The target was a Knr4/Smi1-like domain-containing protein. Its site combined a helical face, rich in acidic and aromatic side chains, with neighbouring strands and loops. The binder was a nanobody, numbered here sequentially along its chain rather than by an antibody scheme.

Target sequence: MEPALCEAEVASAEEELGISLPSAYRTFLLEVGAGGAGAHYGIFPLRHDKEGWHWDEGRSYRSDNTLLAQAFPSAAERTRRQEELNAREPAEQDFPDHRSYLAAFHAWDDEWEQLDASMTAGAIHLSHQGCGYFTWLVVNGPERDTLFTDPRAADRTLEPLTAGPHRVDFGGWYLSQLTRATSEAQRGPRQLASRRRVRE

Starting nanobody: EVQLVESGGGLVQPGRSLTLSCAASGSLFGLRKMGWYRQAPGKQRELVAAIEDDREEYADSVKGRFTISRDNAKNSIYLQMNSLRPEDTALYYCARIYGFYGFAGYWGQGTQVTVSS

A model of the two together, with the target as the first chain:
Amino acid sequence: MEPALCEAEVASAEEELGISLPSAYRTFLLEVGAGGAGAHYGIFPLRHDKEGWHWDEGRSYRSDNTLLAQAFPSAAERTRRQEELNAREPAEQDFPDHRSYLAAFHAWDDEWEQLDASMTAGAIHLSHQGCGYFTWLVVNGPERDTLFTDPRAADRTLEPLTAGPHRVDFGGWYLSQLTRATSEAQRGPRQLASRRRVRE
Amino acid sequence: EVQLVESGGGLVQPGRSLTLSCAASGSLFGLRKMGWYRQAPGKQRELVAAIEDDREEYADSVKGRFTISRDNAKNSIYLQMNSLRPEDTALYYCARIYGFYGFAGYWGQGTQVTVSS
């Protein structure tokens, strides 16, 4: 767990990023820590360096924080945007030659990169669940302080995180991570007379 | 029309090597983010390696053993798989990837890799 941030640091991050953090996550940064580096189920650390405030995702690629101040799109809006872009796919017969068709197709294909980023506008890239699946915490819009599972690596769209019929917020999600970790650590003494706790 | 065709899978013993190939036809290939996914029976599909421009990224489970590369003249990407383990057994897919955190827009049909003694 990275050290907790002070109030001045959190306020600086909110000002630079143009957002107001959900209260449970803000409290986590102040009282628990900035995130957990190196853990499979950890939270990406909020860090400050020469390029400003960002989440350290353990890769050279970073989420586009300029989108944080926008509202997180609804499921209907995400679908509408995908359908509109699909409808604009270039058809080769509409072009005078193959080269101009390819240029149009590549430009259309590049728009998918922007669309993909826009699907998580207004959300923090919170955690890696493994296998290229992620958890996002919404900070702007009607879904604020709810979480979404991101299975786009399996060719599926963003899904609300729920516990039965109820949406999961950051506090509920974090407690569920602690409960899982505590159960794994405590399972051991009687059952582990013959083995140690397995690490992720 | 765009097609991604994987090849090079097979049955191999642990510790051996394989090279997977993915040939792209049509309009997508050359400069876009591409990668390899795999799906073992009963498991979720997972990203194995990705290449974007001159950057290569790998899942932790394959770092140091697998190498992704591309040949723009052939519209192809490759996955060199060394020191293969039974847990590498899976159906391997070539894909066009939109953003590292985004979806795979186009998939091949996959090539099977089986590592067993």
């Amino acid at each position: 767990m990275e050290p907790a941030l002070c109030e001045a640091e959190v306020a600086s991050a909110e000002e630079e990023l143009g957002i107001s953090l959900p209260s449970a996550y803000r409290t986590f940064l102040l009282e628990v820590g900035a995130g957990g580096a190196g853990a499979h189920y950890g939270i990406f650390p909020l860090r400050h360096d020469k390029e400003g405030w960002h989440w350290d995702e353990g890769r050279s690629y970073r989420s586009d924080n300029t989108l944080l101040a926008q509202a997180f799109p609804s499921a209907a809006e995400r679908t509408r945007r995908q359908e509109e872009l699909n409808a604009r796919e270039p058809a080769e017969q509409d072009f005078p030659d193959h080269r101009s068709y390819l240029a149009a197709f590549h430009a259309w294909d590049d728009e998918w990169e922007q669309l993909d980023a826009s699907m998580t506008a207004g959300a923090i890239h919170l955690s890696h669940q493994g296998c290229g699946y992620f958890t996002w915490l919404v900070v702007n819009g009607p879904e604020r302080d709810t979480l979404f599972t991101d299975p786009r690596a399996a060719d599926r769209t963003l899904e609300p995180l729920t516990a039965g019929p109820h949406r999961v917020d950051f506090g509920g999600w974090y407690l569920s991570q602690l409960t899982r970790a505590t159960s794994e650590a405590q399972r051991g003494p009687r059952q582990l007379a013959s083995r140690r706790r397995v690490r992720e | 029309e765009v097609q991604l065709v994987e090849s090079g899978g097979g049955l191999v013993q642990p510790g051996r090597s394989l090279t997977l190939s993915c040939a792209a036809s049509g309009s997508l290939f050359g400069l876009r983010k591409m990668g390899w996914y795999r799906q073992a029976p009963g498991k979720q599909r997972e990203l194995v390696a990705a290449i974007e421009d001159d950057r290569e990224e790998y899942a932790d489970s394959v770092k140091g053993r697998f190498t992704i590369s591309r040949d723009n003249a052939k519209n192809s990407i490759y996955l060199q798989m060394n020191s293969l383990r039974p847990e590498d057994t899976a159906l391997y897919y070539c894909a066009r990837i939109y953003g590292f955190y985004g979806f795979a827009g186009y998939w091949g049909q996959g090539t099977q890799v089986t590592v067993s003694s």

Nothing was measured in a laboratory: all structures and outcomes were computed predictions.

At the start, the nanobody's CDR1 lay against target Phe105 and His106, while CDR2 met target Arg59 and Ser60. CDR3 stretched from the target helix bearing Asp109, Trp112, Glu113 and Asp116 to the strand residues His125 and Phe134. Each variant was built on the running best and compared with it.

## Variant 1: F29A

Binder Phe29, in CDR1, had no stable contact with the target. Taken alone, the F29A variant was predicted to bind less tightly than the starting design and was dropped. It could not be placed reliably on the target, so contacts gave no explanation, though the ring may have supported the shape of CDR1.

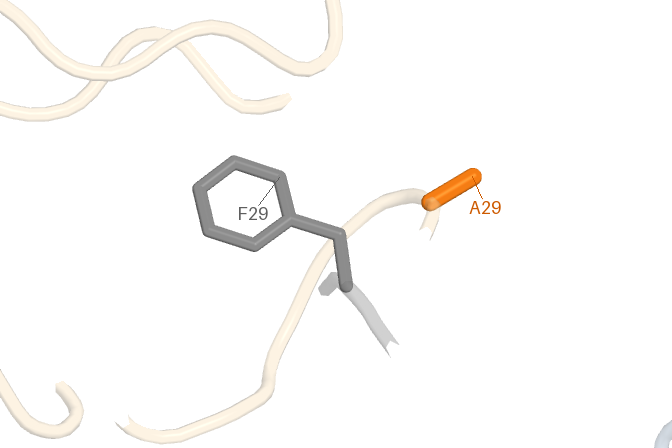
F29A, with the old side chain gray and the new one orange; target residues, blue in close-ups, are too distant to appear here. Throughout, dashed lines are the polar contacts of just the one model drawn; the text follows the consensus of the predictions, so the two can differ.

## Variant 2: R96W

Binder Arg96, in CDR3, formed salt bridges with target Asp109 and Glu113. R96W yielded a binder expected to grip the target far less firmly. No dependable binding geometry emerged. A bulky, neutral indole was presumably a poor substitute for a positive charge beside two carboxylates.

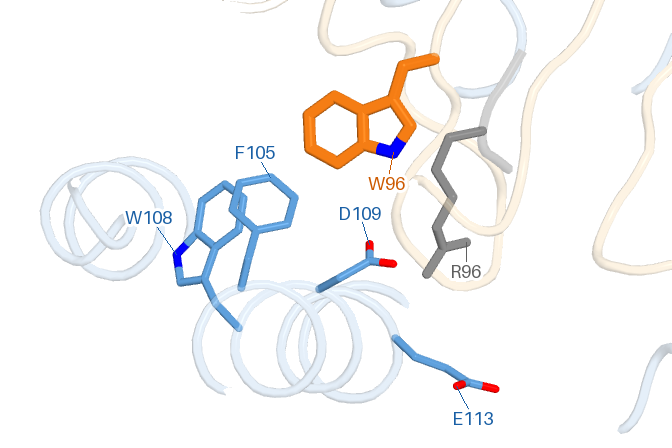
R96W with target Phe105, Trp108, Asp109 and Glu113.

## Variant 3: R96K

R96K replaced the same doubly bridged arginine with another cation. Put simply, it made the binder stick less tightly in the prediction, and the starting design remained the running best. The placement was again uncertain, but lysine's single amine probably could not span two acids as arginine's broad guanidinium group did.

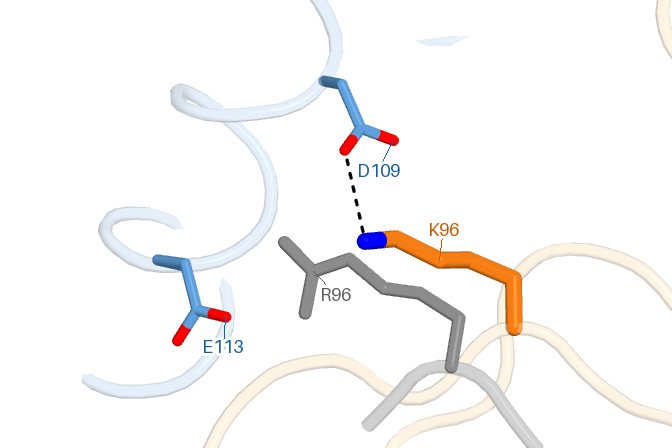
R96K with target Asp109 and Glu113.

## Variant 4: S27F/Y98K

Binder Ser27 rested against target Phe105 and made a backbone hydrogen bond to His106. Binder Tyr98, in CDR3, hydrogen-bonded to target Asp109 and lay across Asp109, Trp112, Glu113 and Asp116. S27F/Y98K seemed to diminish predicted affinity greatly, and no trustworthy complex was obtained. Losing the tyrosine was a plausible cause, although the two edits were not separated.

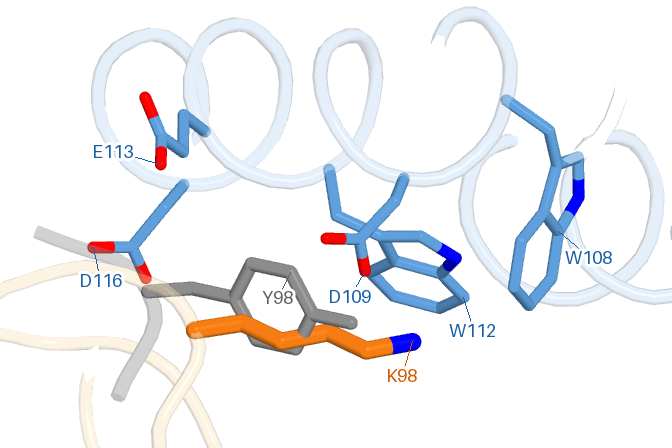
Y98K with target Trp108, Asp109, Trp112, Glu113 and Asp116.

## Variant 5: E56T

Binder Glu56, in CDR2, made no lasting target contact. The E56T variant was predicted to bind more tightly than the running best and took its place.

Thr56 did not engage the target either. Elsewhere, binder Tyr106 gained a hydrogen bond to target Glu89, and binder Tyr101 traded contact with target His125 for Gly132. Removing a negative charge may have suited the acidic site, but the contacts offered no direct explanation.

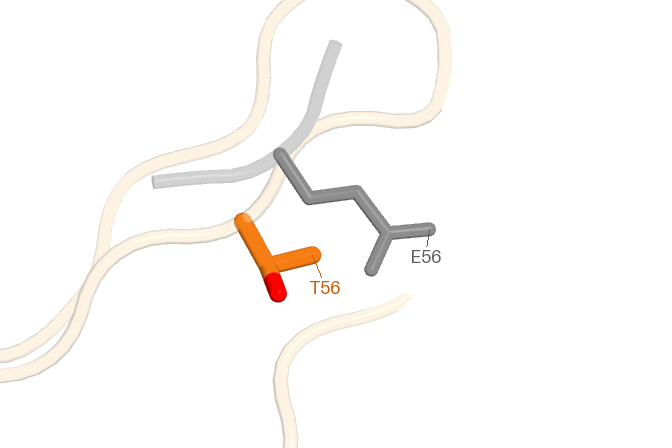
E56T, with no target residue near enough to be drawn.

## Variant 6: G105R

Binder Gly105, in CDR3, had no persistent partner on the target. G105R yielded a binder computed to grip more firmly, and it was carried forward with E56T.

Arg105 hydrogen-bonded to target Asn86 and leaned on Trp112. Binder Phe103 gained contact with target Leu115 and a backbone hydrogen bond to Asp116, while binder Tyr106 let go of target Glu89 and Phe105. Arginine probably helped by laying a long side chain against the indole and reaching a polar partner with its tip.

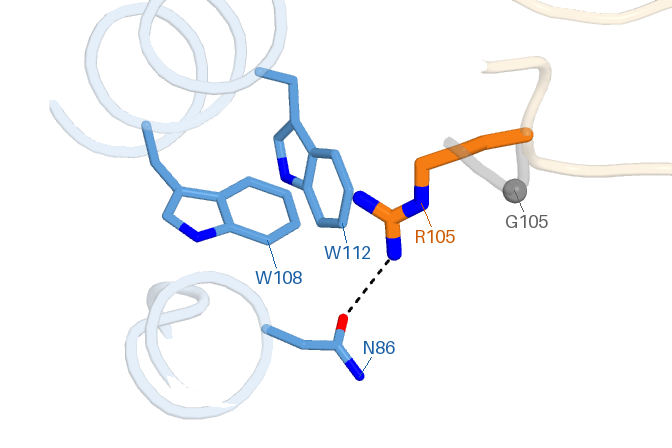
G105R with target Asn86, Trp108 and Trp112.

## Variant 7: F100P/Y101F

In the running best, CDR3 residue Phe100 nestled among target Glu57, Tyr61, His125 and Phe134, and binder Tyr101 also touched Phe134. F100P/Y101F made the modelled binder stick less tightly and was set aside.

Pro100 only grazed the target, while Phe101 contacted target Tyr61, Ser63, His125, Phe134 and Trp136. Binder Tyr98 lost its packing against target Asp116, and binder Phe103 its hydrogen bond to that residue. One ring apparently filled in for the other at some cost to the rest of the loop, but neither edit could be blamed alone.

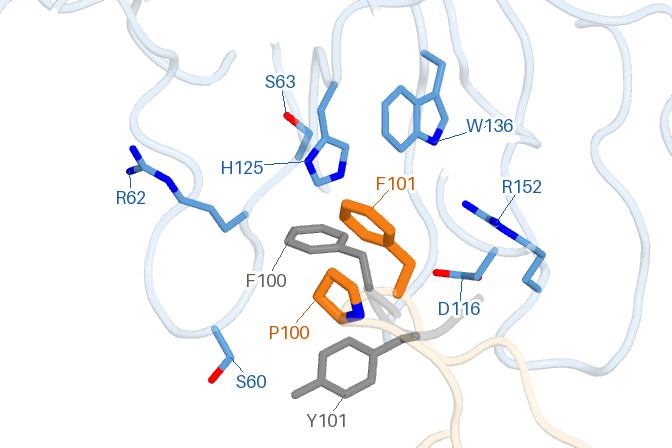
F100P/Y101F with target residues including Ser60, Ser63, Asp116, His125 and Trp136.

## Variant 8: G102L

Binder Gly102, in CDR3, only brushed target Asp116 and Arg152. G102L seemed to diminish computed affinity and was not kept.

Leu102 made only glancing contacts, while binder Tyr101 lost target Phe134 and binder Phe103 lost target Gln82 and Leu115. Glycine's small size or flexibility probably allowed these neighbours to settle into place.

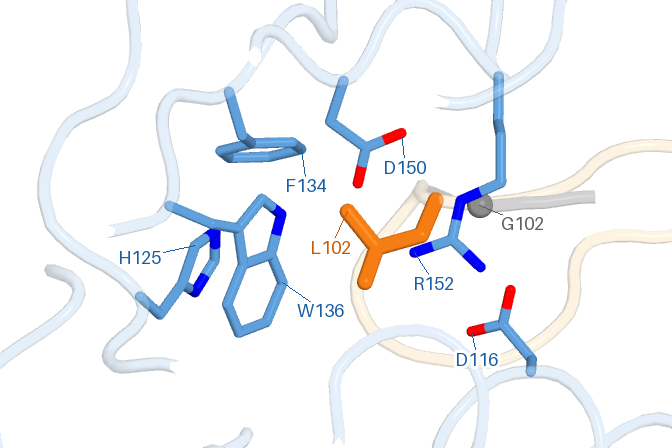
G102L with target Asp116, His125, Phe134, Trp136, Asp150 and Arg152.

## Variant 9: Y98R

Binder Tyr98 still hydrogen-bonded to target Asp109 and covered the helix from there to Asp116. On its own, Y98R was predicted to leave the nanobody far less tightly bound than the running best.

Arg98 formed a salt bridge with target Asp109 and touched Trp112, but the nanobody shifted, and its Arg96 and Gly99 lost their bonds to target Glu113. Even on an acidic helix, a positive charge apparently could not replace the fit of tyrosine.

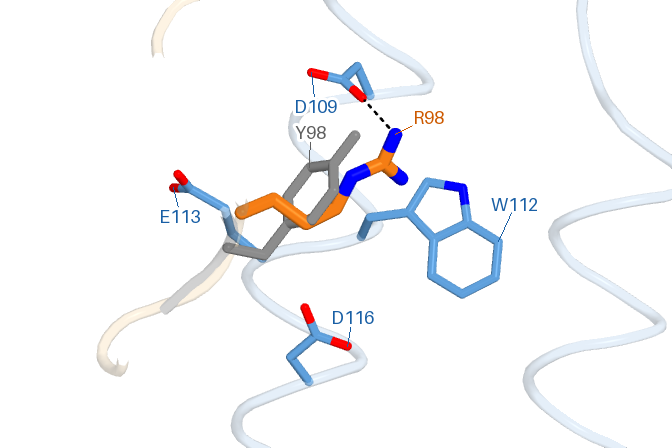
Y98R with target Asp109, Trp112, Glu113 and Asp116.

## Variant 10: G99S

Binder Gly99, in CDR3, made a backbone hydrogen bond to target Glu113. G99S yielded a binder expected to grip about as firmly, so the running best kept its glycine.

Ser99 hydrogen-bonded to target Asp116 instead, and binder Lys33 gained a salt bridge with target Glu113. These exchanges probably balanced out.

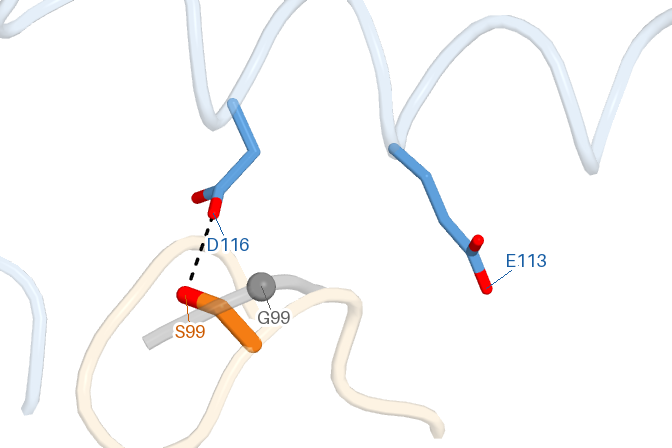
G99S with target Glu113 and Asp116.

## Variant 11: R96K

R96K recurred, now alongside E56T/G105R, where binder Arg96 still bridged target Asp109 and Glu113. The edit was predicted to make this binder stick less tightly too, and arginine stayed.

Lys96 paired only with target Asp109, and binder Tyr98 lost contact with target Asp116. This supported the inference that holding both acids took arginine's shape as well as its charge.

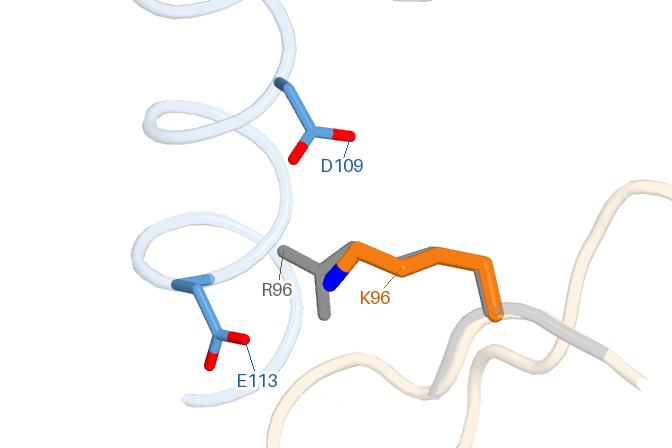
R96K beside target Asp109 and Glu113.

## Variant 12: L28I/F103M

Binder Leu28, in CDR1, by now only skimmed target Phe105. Binder Phe103, in CDR3, contacted target Gln82, Trp112, Leu115, Asp116 and Met119, with a backbone hydrogen bond to Asp116. L28I/F103M seemed to enhance predicted affinity, and both edits joined the running best.

Ile28 sat against target Phe105 and made a backbone hydrogen bond to His106, with which binder Arg32 also gained packing and a hydrogen bond. Met103 kept the old ring's partners except Met119, and binder Arg45 reached target Ala153. A better-seated CDR1 was one possible reason, but credit belonged to the pair.

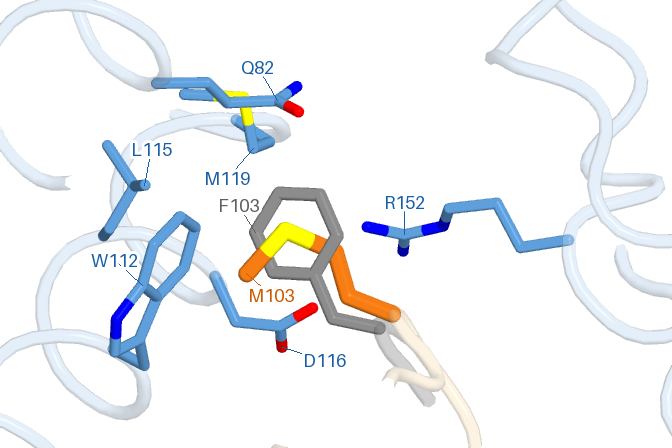
F103M with target Gln82, Trp112, Leu115, Asp116, Met119 and Arg152.

## Variant 13: E57W/M103T

Binder Glu57, in CDR2, lay against target Arg59, while binder Met103 covered target Gln82, Trp112, Leu115 and Asp116. The E57W/M103T variant was predicted to bind about as tightly as the running best and was not adopted.

Trp57 scarcely reached target His128. Thr103 lost target Gln82 and Leu115, but kept Trp112 and the backbone bond to Asp116, to which it added another hydrogen bond. Binder Arg105 gained a salt bridge, and Tyr106 a hydrogen bond, with target Glu89. New polar contacts may have offset the lost packing.

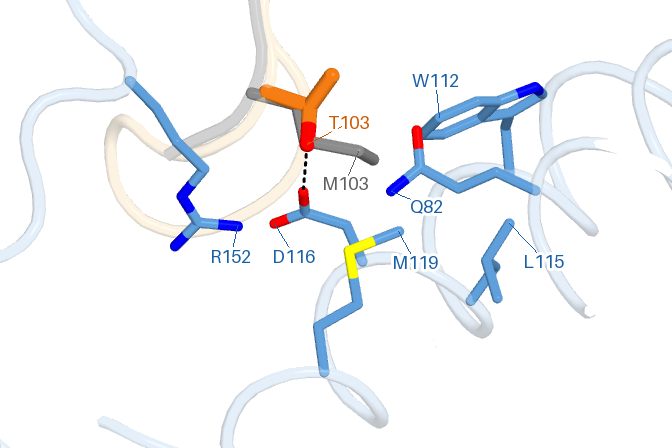
M103T with target Gln82, Trp112, Leu115, Asp116, Met119 and Arg152.

## Variant 14: Y98F

Y98F removed only the hydroxyl of binder Tyr98, which lay along the helix and hydrogen-bonded to target Asp109. It yielded a binder computed to grip far less firmly than the running best.

Phe98 touched target Trp108, Asp109 and Trp112 without that bond. The nanobody moved, and although CDR3 gained backbone bonds to target Asp116, binder Val2 lost target Phe105, and binder Ile28 and Arg32 lost their hydrogen bonds to target His106. The hydroxyl probably held the ring, and with it the nanobody, in register.

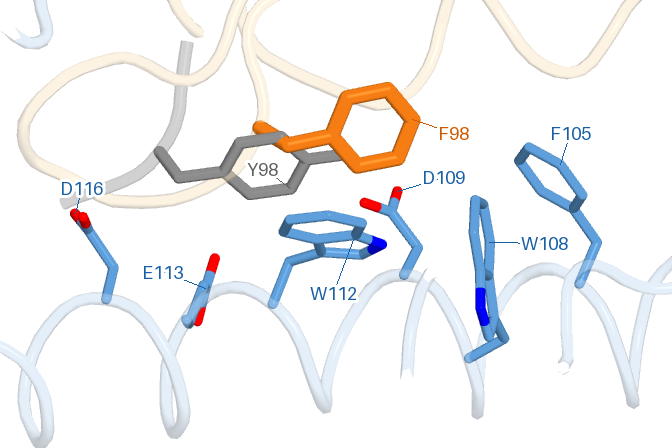
Y98F with target Phe105, Trp108, Asp109, Trp112, Glu113 and Asp116.

## Variant 15: M103N

M103N put a short amide where binder Met103 had contacted target Gln82, Trp112, Leu115 and Asp116. Put simply, it made the modelled binder stick less tightly, and methionine stayed.

Asn103 made only faint contacts, losing both the packing against target Trp112 and the backbone bond to Asp116. Phenylalanine, methionine and threonine had all preserved these, which suggested that they mattered more than side-chain size.

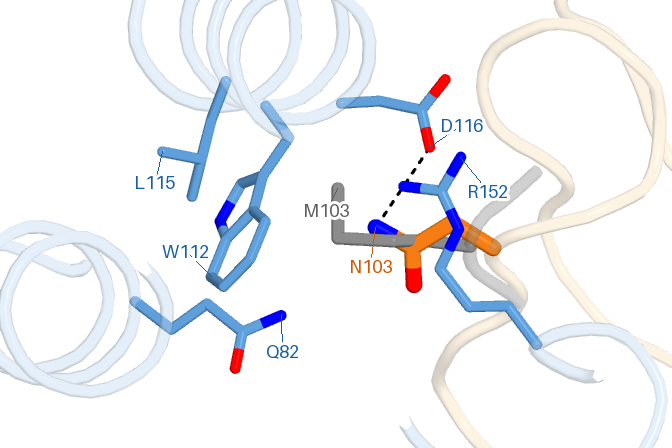
M103N with target Gln82, Trp112, Leu115, Asp116 and Arg152.

## What the predictions favored

The overall best was variant 12, which carried L28I/E56T/F103M/G105R and was predicted to bind far more tightly than the start, with a confidently modelled interface.

Final nanobody: EVQLVESGGGLVQPGRSLTLSCAASGSIFGLRKMGWYRQAPGKQRELVAAIEDDRTEYADSVKGRFTISRDNAKNSIYLQMNSLRPEDTALYYCARIYGFYGMARYWGQGTQVTVSS

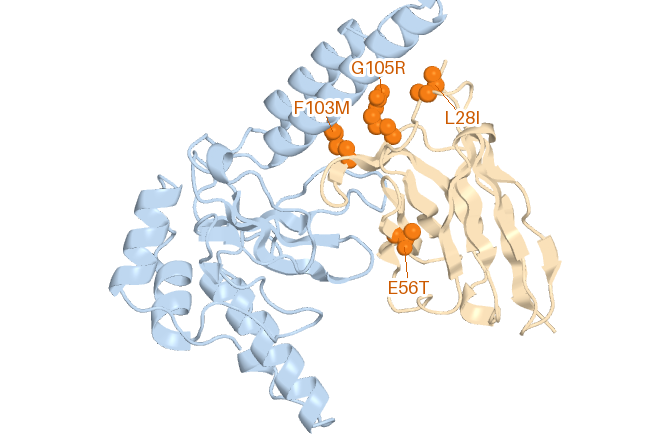
The final complex, with the target pale blue, the binder pale orange and the side chains that differ from the start as orange spheres.

The predictions favored a CDR3 anchored to the target's acidic helix by arginine at binder position 96, bridging target Asp109 and Glu113, and tyrosine at 98, supplying both ring and hydroxyl. Around target Trp112, they favored arginine at binder position 105 and, at 103, a side chain such as methionine that packed while preserving the backbone bond to target Asp116. Binder Phe100 and Tyr101 covered the aromatic patch around target Phe134, with glycine preferred over leucine at binder position 102.

Outside CDR3, the favored binder placed hydrophobic Ile28 and Phe29 against target Phe105, paired its Arg32 with target Asp109 and Asp110, and had neutral threonine at position 56. Its framework also met the target around Cys131, Tyr133 and Ala153 to Asp155, although no edit tested those framework positions.

The predictions tolerated G99S and E57W/M103T. They argued against the tested replacements of binder Arg96 and Tyr98, even conservative ones, and against alanine at 29, asparagine at 103 and the F100P/Y101F pair.